# Shaping a nanobody against a Pseudodesulfovibrio cupin

How does a binder grip a surface made largely of loops, where charged side chains mingle with small residues and exposed backbone? Polar groups that lose their water need new partners, while small nonpolar patches offer little to bury. This site on a cupin domain protein from Pseudodesulfovibrio poses that problem.

Target sequence: MPDITRMFRGPLNDFEVEVVFGGTEDTSPYEAHTYEEYVFLAEGEIVVTRDDRDEPETFTGPAYLHVPTGVMHSFDLRKTPTRLVVIHPARNDGGV

Starting nanobody: QVQLQESGGGLVQAGGSLRLSCAASGRTFDIDYMGWFRQAPGKEREFVATVELSTGSTVYADFVKGRFTLSRDNAKNMVYLQMNSLKPEDTAVYYCGAFVPIEDSPYGGFRLYWGQGTQVTVSS

A model of the two together, with the target as the first chain:
Amino acid sequence: MPDITRMFRGPLNDFEVEVVFGGTEDTSPYEAHTYEEYVFLAEGEIVVTRDDRDEPETFTGPAYLHVPTGVMHSFDLRKTPTRLVVIHPARNDGGV
Amino acid sequence: QVQLQESGGGLVQAGGSLRLSCAASGRTFDIDYMGWFRQAPGKEREFVATVELSTGSTVYADFVKGRFTLSRDNAKNMVYLQMNSLKPEDTAVYYCGAFVPIEDSPYGGFRLYWGQGTQVTVSS
């Protein structure tokens, strides 16, 4: 598991911002959410596997991607360090 | 472990209405949310609406703008999408989705199950 720091939660719980500090061999579970994710890859490299694409996609920072609601996805971190900023609009499902 | 069957699609003139239905079967106790998504040719699948089955709480995509209403019948394991004031841009294949919690996920994520889709075509 990468080191995840919640920076802040927006007013009325309308969104959440997280900073991810990770490296080679860190991964996320393959899952979907009831909200979307906006991912800013500041530095490093990730491979994204998602069920709305035919093949995994590689991103090298700086880069941006969006994961819509209902898309199964996982991230595989391929460099040390890898730094992400993740924004979860409309998150209300217990991400504390 | 969850099967979904959509019905109610078809051809309708702009300004018209359709009601989509989705029946869930299998391990339906495991489902936390059900909802509708749509995909037009050459476009990515997009979120339309979801309902939390335990509470009836609904969320709609911004483009819905009050034209669609999502409702549920937990006794029948059904959800319904009432679509009014239809526009040509609503033309798409509509998919029912079911969100099943992934036990032990540190992020509270879901596994998704999908129906085969029902075509909605709105003519001008």
């Amino acid at each position: 598991m990468p080191d995840i720091t919640r920076m802040f939660r927006g007013p009325l719980n309308d969104f959440e911002v997280e900073v991810v500090f990770g490296g080679t061999e860190d991964t996320s579970p393959y899952e979907a959410h009831t909200y979307e994710e906006y991912v800013f890859l500041a530095e490093g490299e990730i491979v994204v596997t998602r069920d709305d694409r035919d093949e995994p996609e590689t991103f090298t920072g700086p880069a941006y991607l969006h994961v819509p609601t209902g898309v199964m996805h996982s991230f595989d971190l391929r460099k040390t360090p890898t730094r992400l900023v993740v924004i979860h609009p409309a998150r209300n499902d217990g991400g504390v | 472990q969850v099967q979904l069957q959509e019905s109610g699609g078809g051809l309708v003139q702009a300004g018209g209405s359709l009601r989509l239905s989705c029946a869930a079967s299998g391990r339906t106790f495991d489902i936390d949310y059900m909802g509708w998504f749509r995909q037009a040719p050459g476009k990515e699948r997009e979120f339309v609406a979801t309902v939390e089955l335990s509470t009836g709480s609904t969320v709609y995509a911004d483009f819905v703008k009050g034209r669609f209403t999502l409702s549920r019948d937990n006794a029948k394991n059904m959800v319904y999408l009432q679509m009014n004031s239809l526009k040509p841009e609503d033309t798409a294949v509509y998919y029912c989705g079911a969100f099943v919690p992934i036990e032990d996920s540190p992020y509270g994520g879901f596994r998704l199950y999908w129906g085969q889709g029902t075509q909605v075509t709105v003519s001008s």

Structures and outcomes alike are computed, with each verdict resting on a predicted interface's score rather than an experiment. Numbering is sequential along each chain and follows no antibody scheme.

The starting nanobody, which is the first running best, meets target residues 29–34 mainly through its third binding loop, CDR3, while its framework lies against target Thr69 and Gly70. Every swap is in the binder, and each variant is built from and compared with the running best.

## Ser105Leu and Phe110His

Problem: What comes of making one CDR3 position greasier and another more polar?

Solution: The variant scores below the running best. Binder Ser105 hydrogen-bonds to target Glu31, while Phe110 pairs backbones with target Ala32 and rests on Thr34. Leucine lacks the hydroxyl and histidine is less hydrophobic, so either could matter, but the variant cannot be placed reliably.

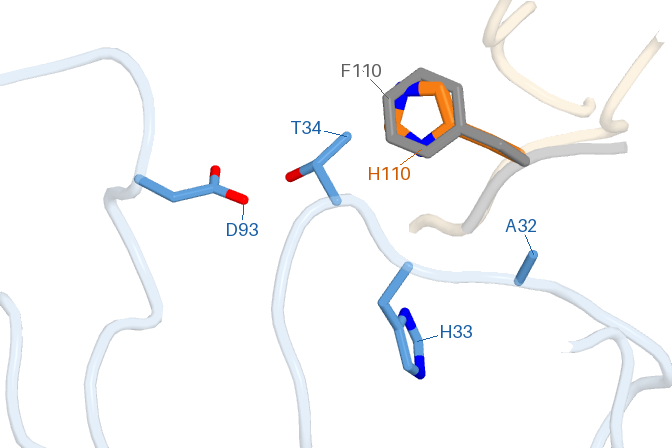
Phe110His, with the old side chain gray, the new one orange, and target Ala32, His33, Thr34 and Asp93 blue. These views use one predicted model apiece and draw its polar contacts as dashes; a bond that most other predictions lack is treated as absent in the text.

## Phe99Leu and Phe110Lys

Problem: Can leucine and lysine replace two CDR3 rings?

Solution: This pair ranks far lower. Both phenylalanines cover target Thr34, and Phe99 also meets target Gly70. No dependable pose emerges, perhaps because flexible chains cover these small residues less well than flat rings.

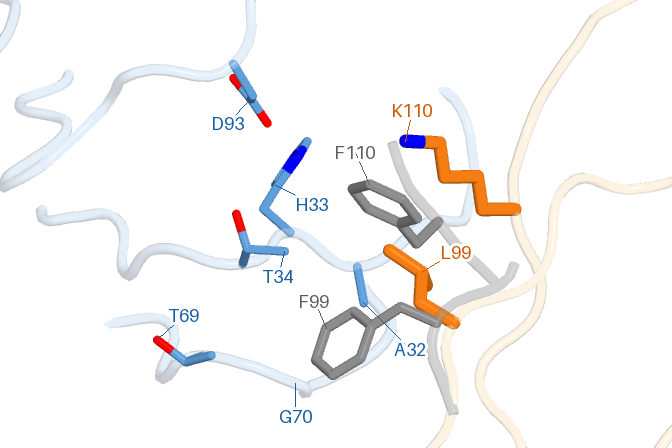
Phe99Leu and Phe110Lys laid onto the earlier pose, near target Ala32, Thr34 and Gly70.

## Arg111Gln

Problem: What does removing a positive charge from CDR3 do?

Solution: The variant is superior by the score and becomes the running best. Arginine and glutamine both only graze target Met72, so the contacts do not explain the gain.

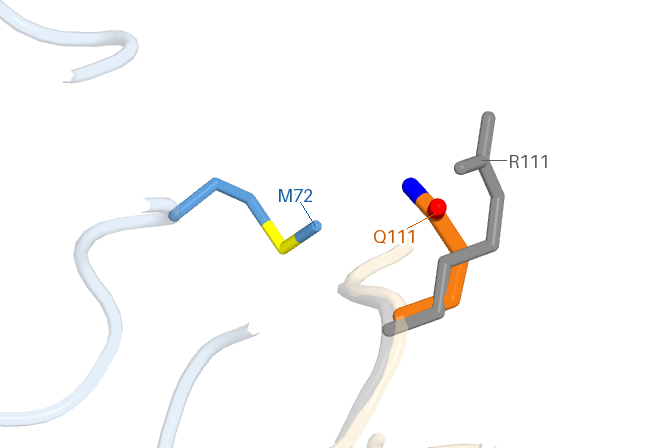
Arg111Gln beside target Met72.

## Pro106Asp and Gly109Asp

Problem: How do two aspartates fare in CDR3?

Solution: They score far below the running best. Binder Pro106 leans on target Pro29, and Gly109 skims target Glu31, Ala32 and His33. The new placement is uncertain, but repulsion from that glutamate or a distorted loop could be responsible.

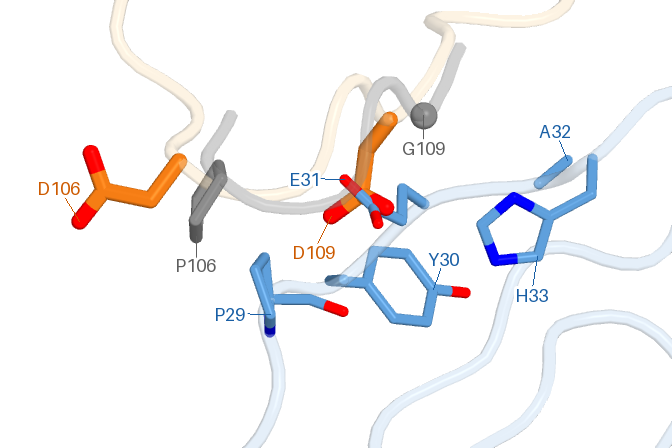
Pro106Asp and Gly109Asp laid onto the earlier pose, along target Pro29 to His33.

## Phe99Arg and Tyr107His

Problem: What if two CDR3 aromatics become more polar?

Solution: The result is far inferior by the score. Binder Phe99 covers target Thr34 and Gly70, and Tyr107 contacts target Ile4, Ser28 and Pro29. Burying arginine's charge could be costly, though there is no trustworthy pose to check.

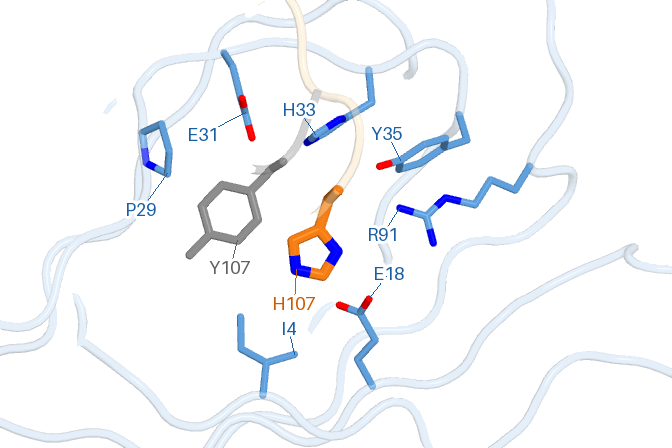
Tyr107His with target Ile4, Pro29 and Glu31 among its neighbours.

## Val59Thr and Phe99Leu

Problem: What follows from a hydroxyl in CDR2 and a leucine in CDR3?

Solution: The variant ranks far lower. Binder Val59 lies against target Asn92, and Phe99 against target Thr34 and Gly70, but their replacements cannot be placed with confidence. The recurring loss of Phe99 makes it the likelier cause.

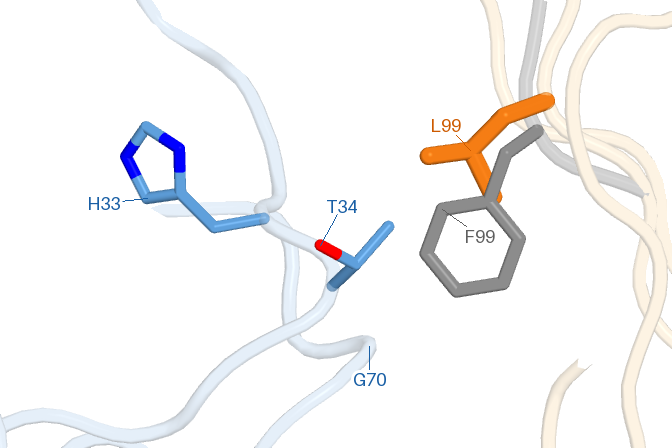
Phe99Leu laid onto the earlier pose, by target His33, Thr34 and Gly70.

## Tyr33Trp and Gly108Arg

Problem: How do larger side chains in CDR1 and CDR3 fare?

Solution: The variant scores above the running best, and both swaps carry forward. Binder Trp33 keeps tyrosine's contact with target Thr34 and adds Asn92. Arg108 hydrogen-bonds to the backbone of target Asp93, where glycine has no stable partner. Longer reach may help at either position.

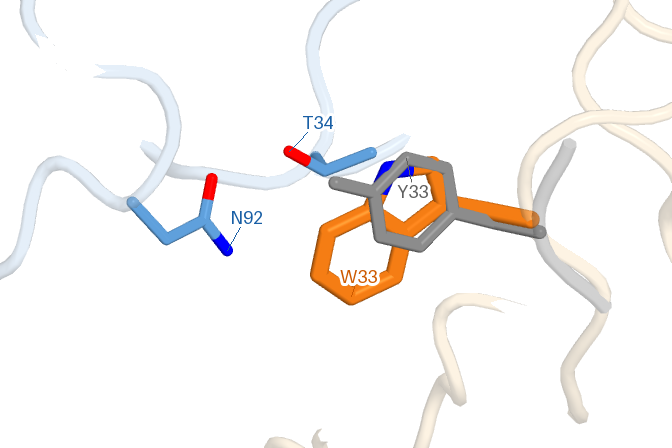
Tyr33Trp beside target Thr34 and Asn92.

## Phe99Val

Problem: Can a small, branched hydrophobe stand in for this CDR3 ring?

Solution: Valine is far inferior by the score. Phenylalanine spans target His33, Thr34 and Gly70, and without it the model finds no convincing arrangement. This lone swap suggests that the position needs the ring's reach or flat face as well as hydrophobicity.

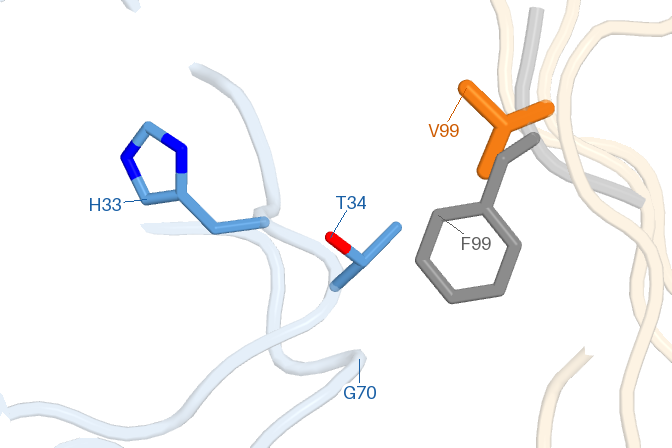
Phe99Val laid onto the earlier pose, by target His33, Thr34 and Gly70.

## Pro106Ser and Gly109Ser

Problem: What happens when serines replace a rigid and a flexible CDR3 residue?

Solution: The pair ranks far lower. Binder Pro106 now contacts target Met1, while Gly109 brushes target Glu31 to His33. The serines leave the pose unresolved, and either might reshape the loop.

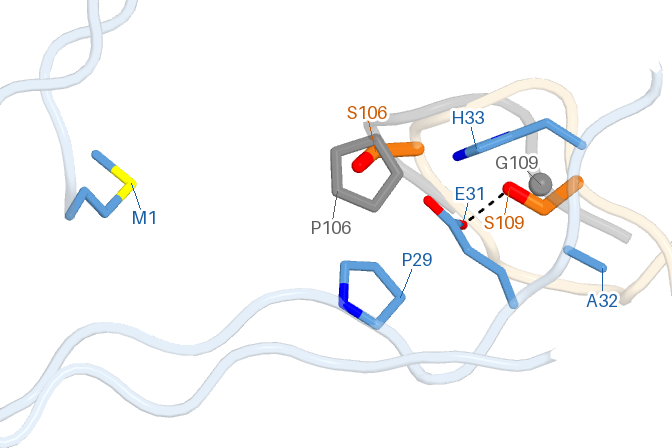
Pro106Ser and Gly109Ser near target Met1, Pro29 and Glu31 to His33.

## Gly109Ser

Problem: What does this serine do alone?

Solution: It too scores far below the running best. Glycine only skims target Glu31 to His33, yet replacing it is enough to unsettle the predicted complex. The loop probably needs its tiny size or unusual backbone angles, which would also fit the aspartate result.

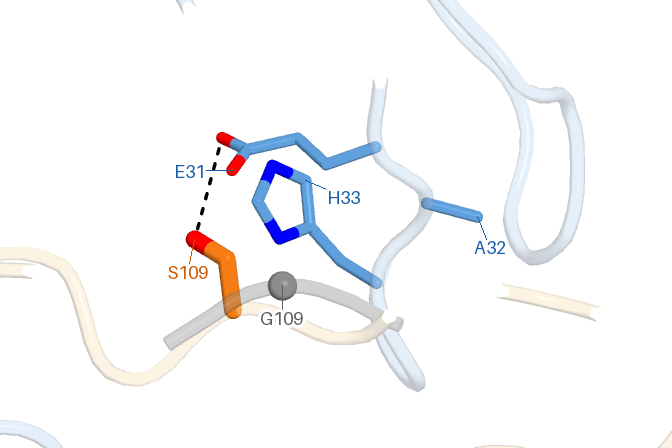
Gly109Ser beside target Glu31, Ala32 and His33.

## Trp33Tyr and Leu112Ala

Problem: What comes of restoring the CDR1 tyrosine while shortening a CDR3 leucine?

Solution: The variant ranks higher and becomes the running best. Binder position 33 trades target Thr34 and Asn92 for Val96, while position 112 keeps target Met72 but gives up Ala32 and Gly70.

Contacts also change elsewhere. Binder Gln39 gains a hydrogen bond to the backbone of target Asp52, and binder Glu44 gains a salt bridge with target Arg50 and a hydrogen bond to His66. Binder Phe37, Arg45 and Phe99 lose target Thr69, Asp51 and His33, respectively. Less bulk may let the framework settle differently, though neither swap can take sole credit.

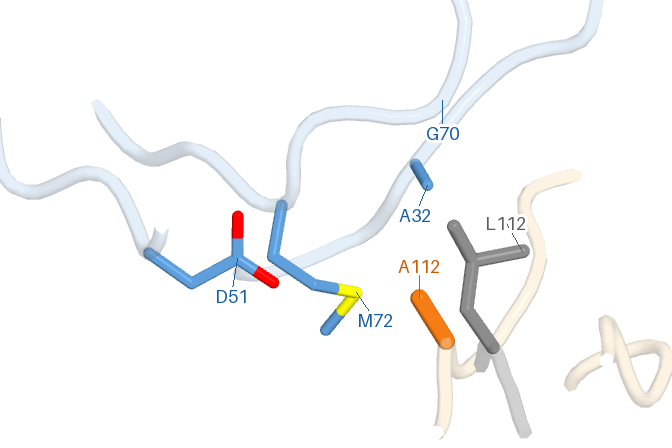
Leu112Ala among target Ala32, Asp51, Gly70 and Met72.

## Tyr107Trp and Ala112Gly

Problem: What if one CDR3 side chain grows while another disappears?

Solution: This variant is far inferior by the score. Binder position 107 keeps target Pro29 but exchanges Glu31 for Met1, and Gly112 hardly reaches target Met72. Losing alanine's methyl may cost packing and loop stiffness, although the tryptophan could also contribute.

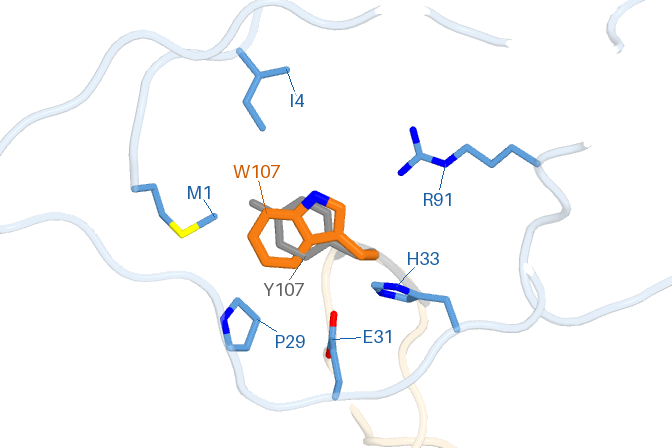
Tyr107Trp near target Met1, Pro29 and Glu31.

## Ser105Glu and Tyr107Pro

Problem: How does CDR3 take an acid and a proline?

Solution: The variant scores about level, so the running best stays. Glu105 loses serine's hydrogen bond to target Glu31, and Pro107 gives up target Pro29 and Glu31 for faint contact with Tyr35 and Arg91. The old contacts seem dispensable here.

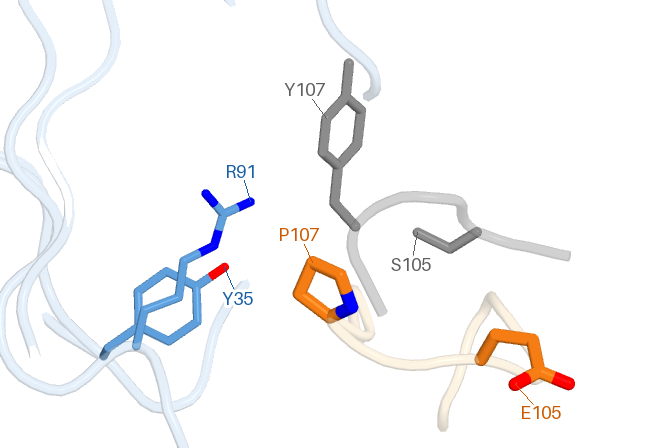
Ser105Glu and Tyr107Pro near target Tyr35 and Arg91, with the old binder laid onto the new pose.

## Ser105His and Gln111Phe

Problem: What do two added rings in CDR3 do?

Solution: They rank lower. His105 retains the hydrogen bond to target Glu31 and also presses against it, while Phe111, like glutamine, only grazes target Met72. Binder Tyr107 loses target Pro29 and Glu31, but the previous variant tolerates that loss, so the cause is unclear.

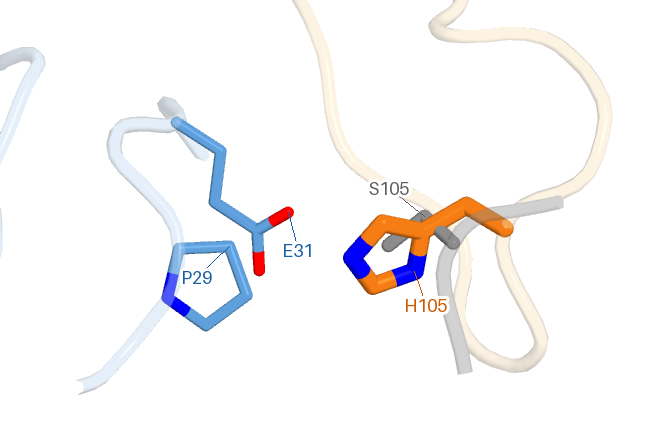
Ser105His beside target Pro29 and Glu31.

## Ile102Gln

Problem: Does an amide in place of this CDR3 hydrophobe matter?

Solution: The score is essentially unchanged, and the swap is not kept. Glutamine preserves the packing against target Glu31 and adds a hydrogen bond to the backbone of Tyr30. That bond may merely repay the cost of shedding water.

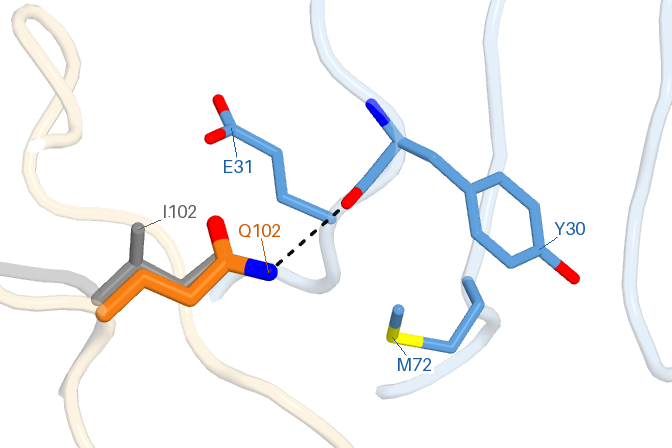
Ile102Gln with target Tyr30, Glu31 and Met72.

## Ala112Tyr

Problem: How does an aromatic fare near the end of CDR3?

Solution: It scores far below the running best. Alanine sits against target Met72, whereas tyrosine yields no credible pose. The space accommodates leucine in earlier designs but is probably too tight for a rigid ring.

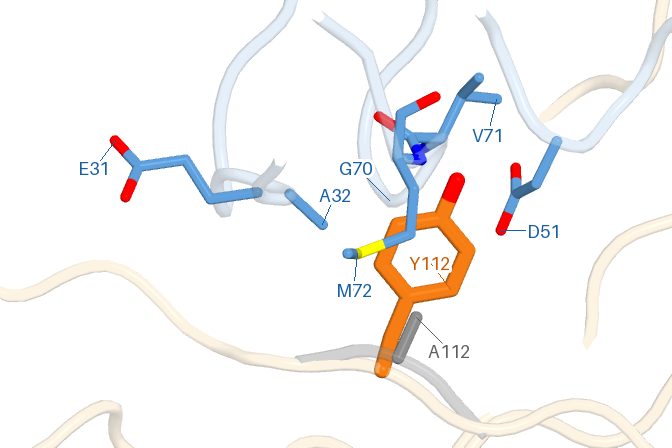
Ala112Tyr laid onto the earlier pose, among target Ala32, Gly70, Val71 and Met72.

## Val59Thr and Phe110Met

Problem: What comes of threonine in CDR2 with methionine in CDR3?

Solution: The variant roughly ties and is set aside. Neither residue at binder position 59 has a lasting contact. Met110 keeps the backbone bond to target Ala32 and the packing on Thr34, adding His33, while binder Tyr107 loses target Glu31. A long nonpolar chain apparently can replace this ring.

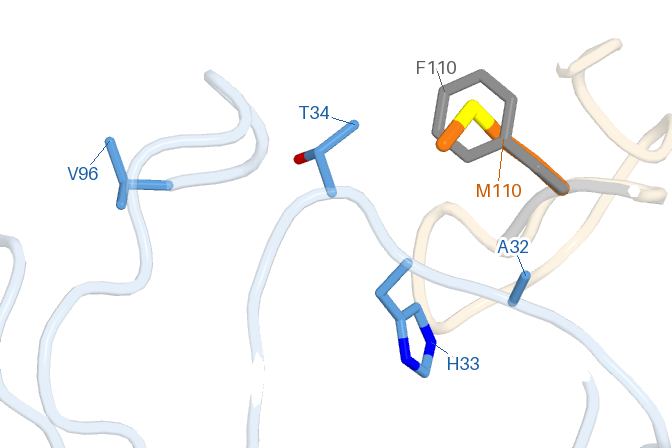
Phe110Met by target Ala32, His33, Thr34 and Val96.

## Pro101Gly

Problem: What does loosening the CDR3 backbone here do?

Solution: The variant ranks about the same, and proline stays. Neither residue engages the target consistently, and although binder Tyr107 loses target Glu31, rigidity here appears to matter little.

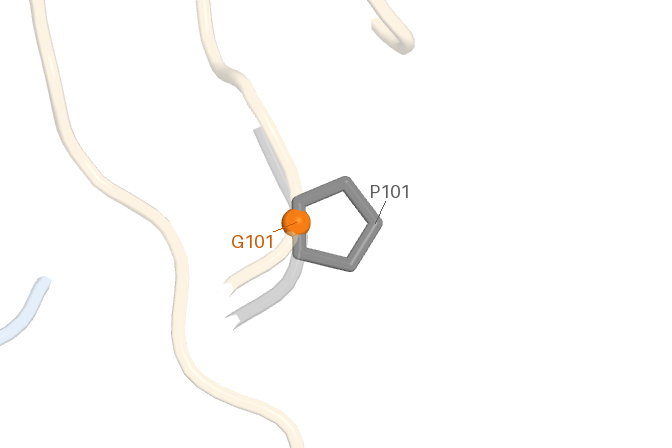
Pro101Gly, with no target residue close enough to draw.

## Ile102Leu and Tyr107Arg

Problem: How does CDR3 respond to an isomer swap and a positive charge?

Solution: The variant scores on a par with the running best and does not replace it. Leucine, like isoleucine, rests on target Glu31. Arg107 leaves target Pro29 and Glu31 for a salt bridge with Glu18, but approaches target Arg91, so attraction and repulsion may cancel.

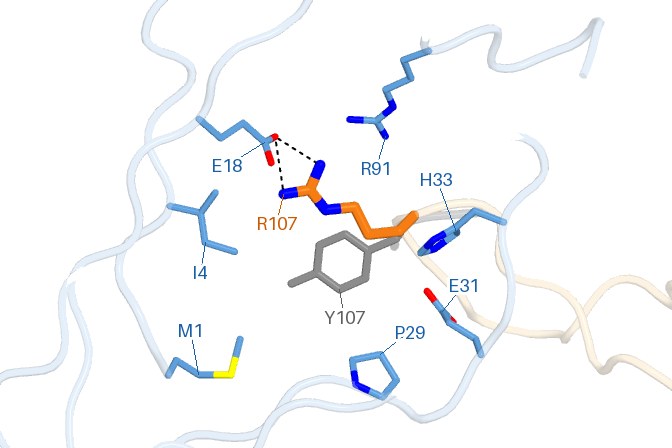
Tyr107Arg near target Glu18, Pro29, Glu31 and Arg91.

## What this target wants from a binder

The overall best carries Gly108Arg, Arg111Gln and Leu112Ala. It ranks far higher than the start, and its predicted interface is moderately confident.

Final sequence: QVQLQESGGGLVQAGGSLRLSCAASGRTFDIDYMGWFRQAPGKEREFVATVELSTGSTVYADFVKGRFTLSRDNAKNMVYLQMNSLKPEDTAVYYCGAFVPIEDSPYRGFQAYWGQGTQVTVSS

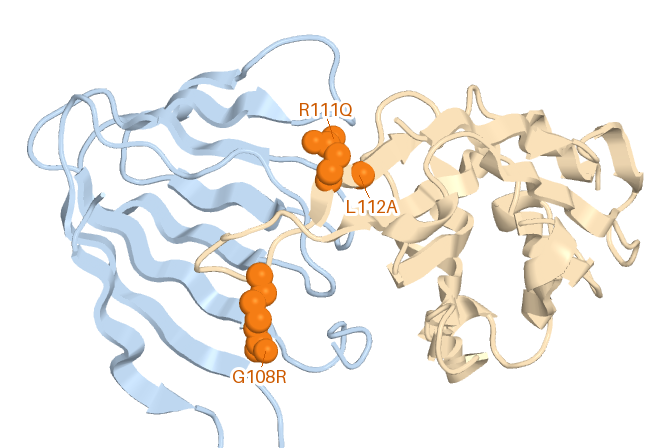
The final complex, with the target pale blue, the binder pale orange, and side chains that differ from the start as orange spheres.

The predictions favor a CDR3 that fits closely over target Ala32, Thr34, Gly70 and Met72. On the binder, that means phenylalanine at 99, glycine at 109 and a small alanine at 112. Position 110 suits a large nonpolar residue, phenylalanine or methionine, with its backbone bonded to target Ala32. Glutamine is preferred to arginine at 111, while the support for Arg108 comes only from a paired swap.

The favored framework supplies polar partners: binder Glu44 for target Arg50 and His66, binder Gln39 and Arg45 for target Asp52, and binder Trp114 for target Asp51. Binder Phe37 and Phe47 cover target Gly70 and Thr69. These roles are modelled, and no swap tests them.

Binder positions 59, 101, 102, 105 and 107 accept some changes without gain, even when a new hydrogen bond or salt bridge appears. The predictions most clearly disfavor shrinking Phe99, giving Gly109 a side chain, or placing a bulky ring at 112.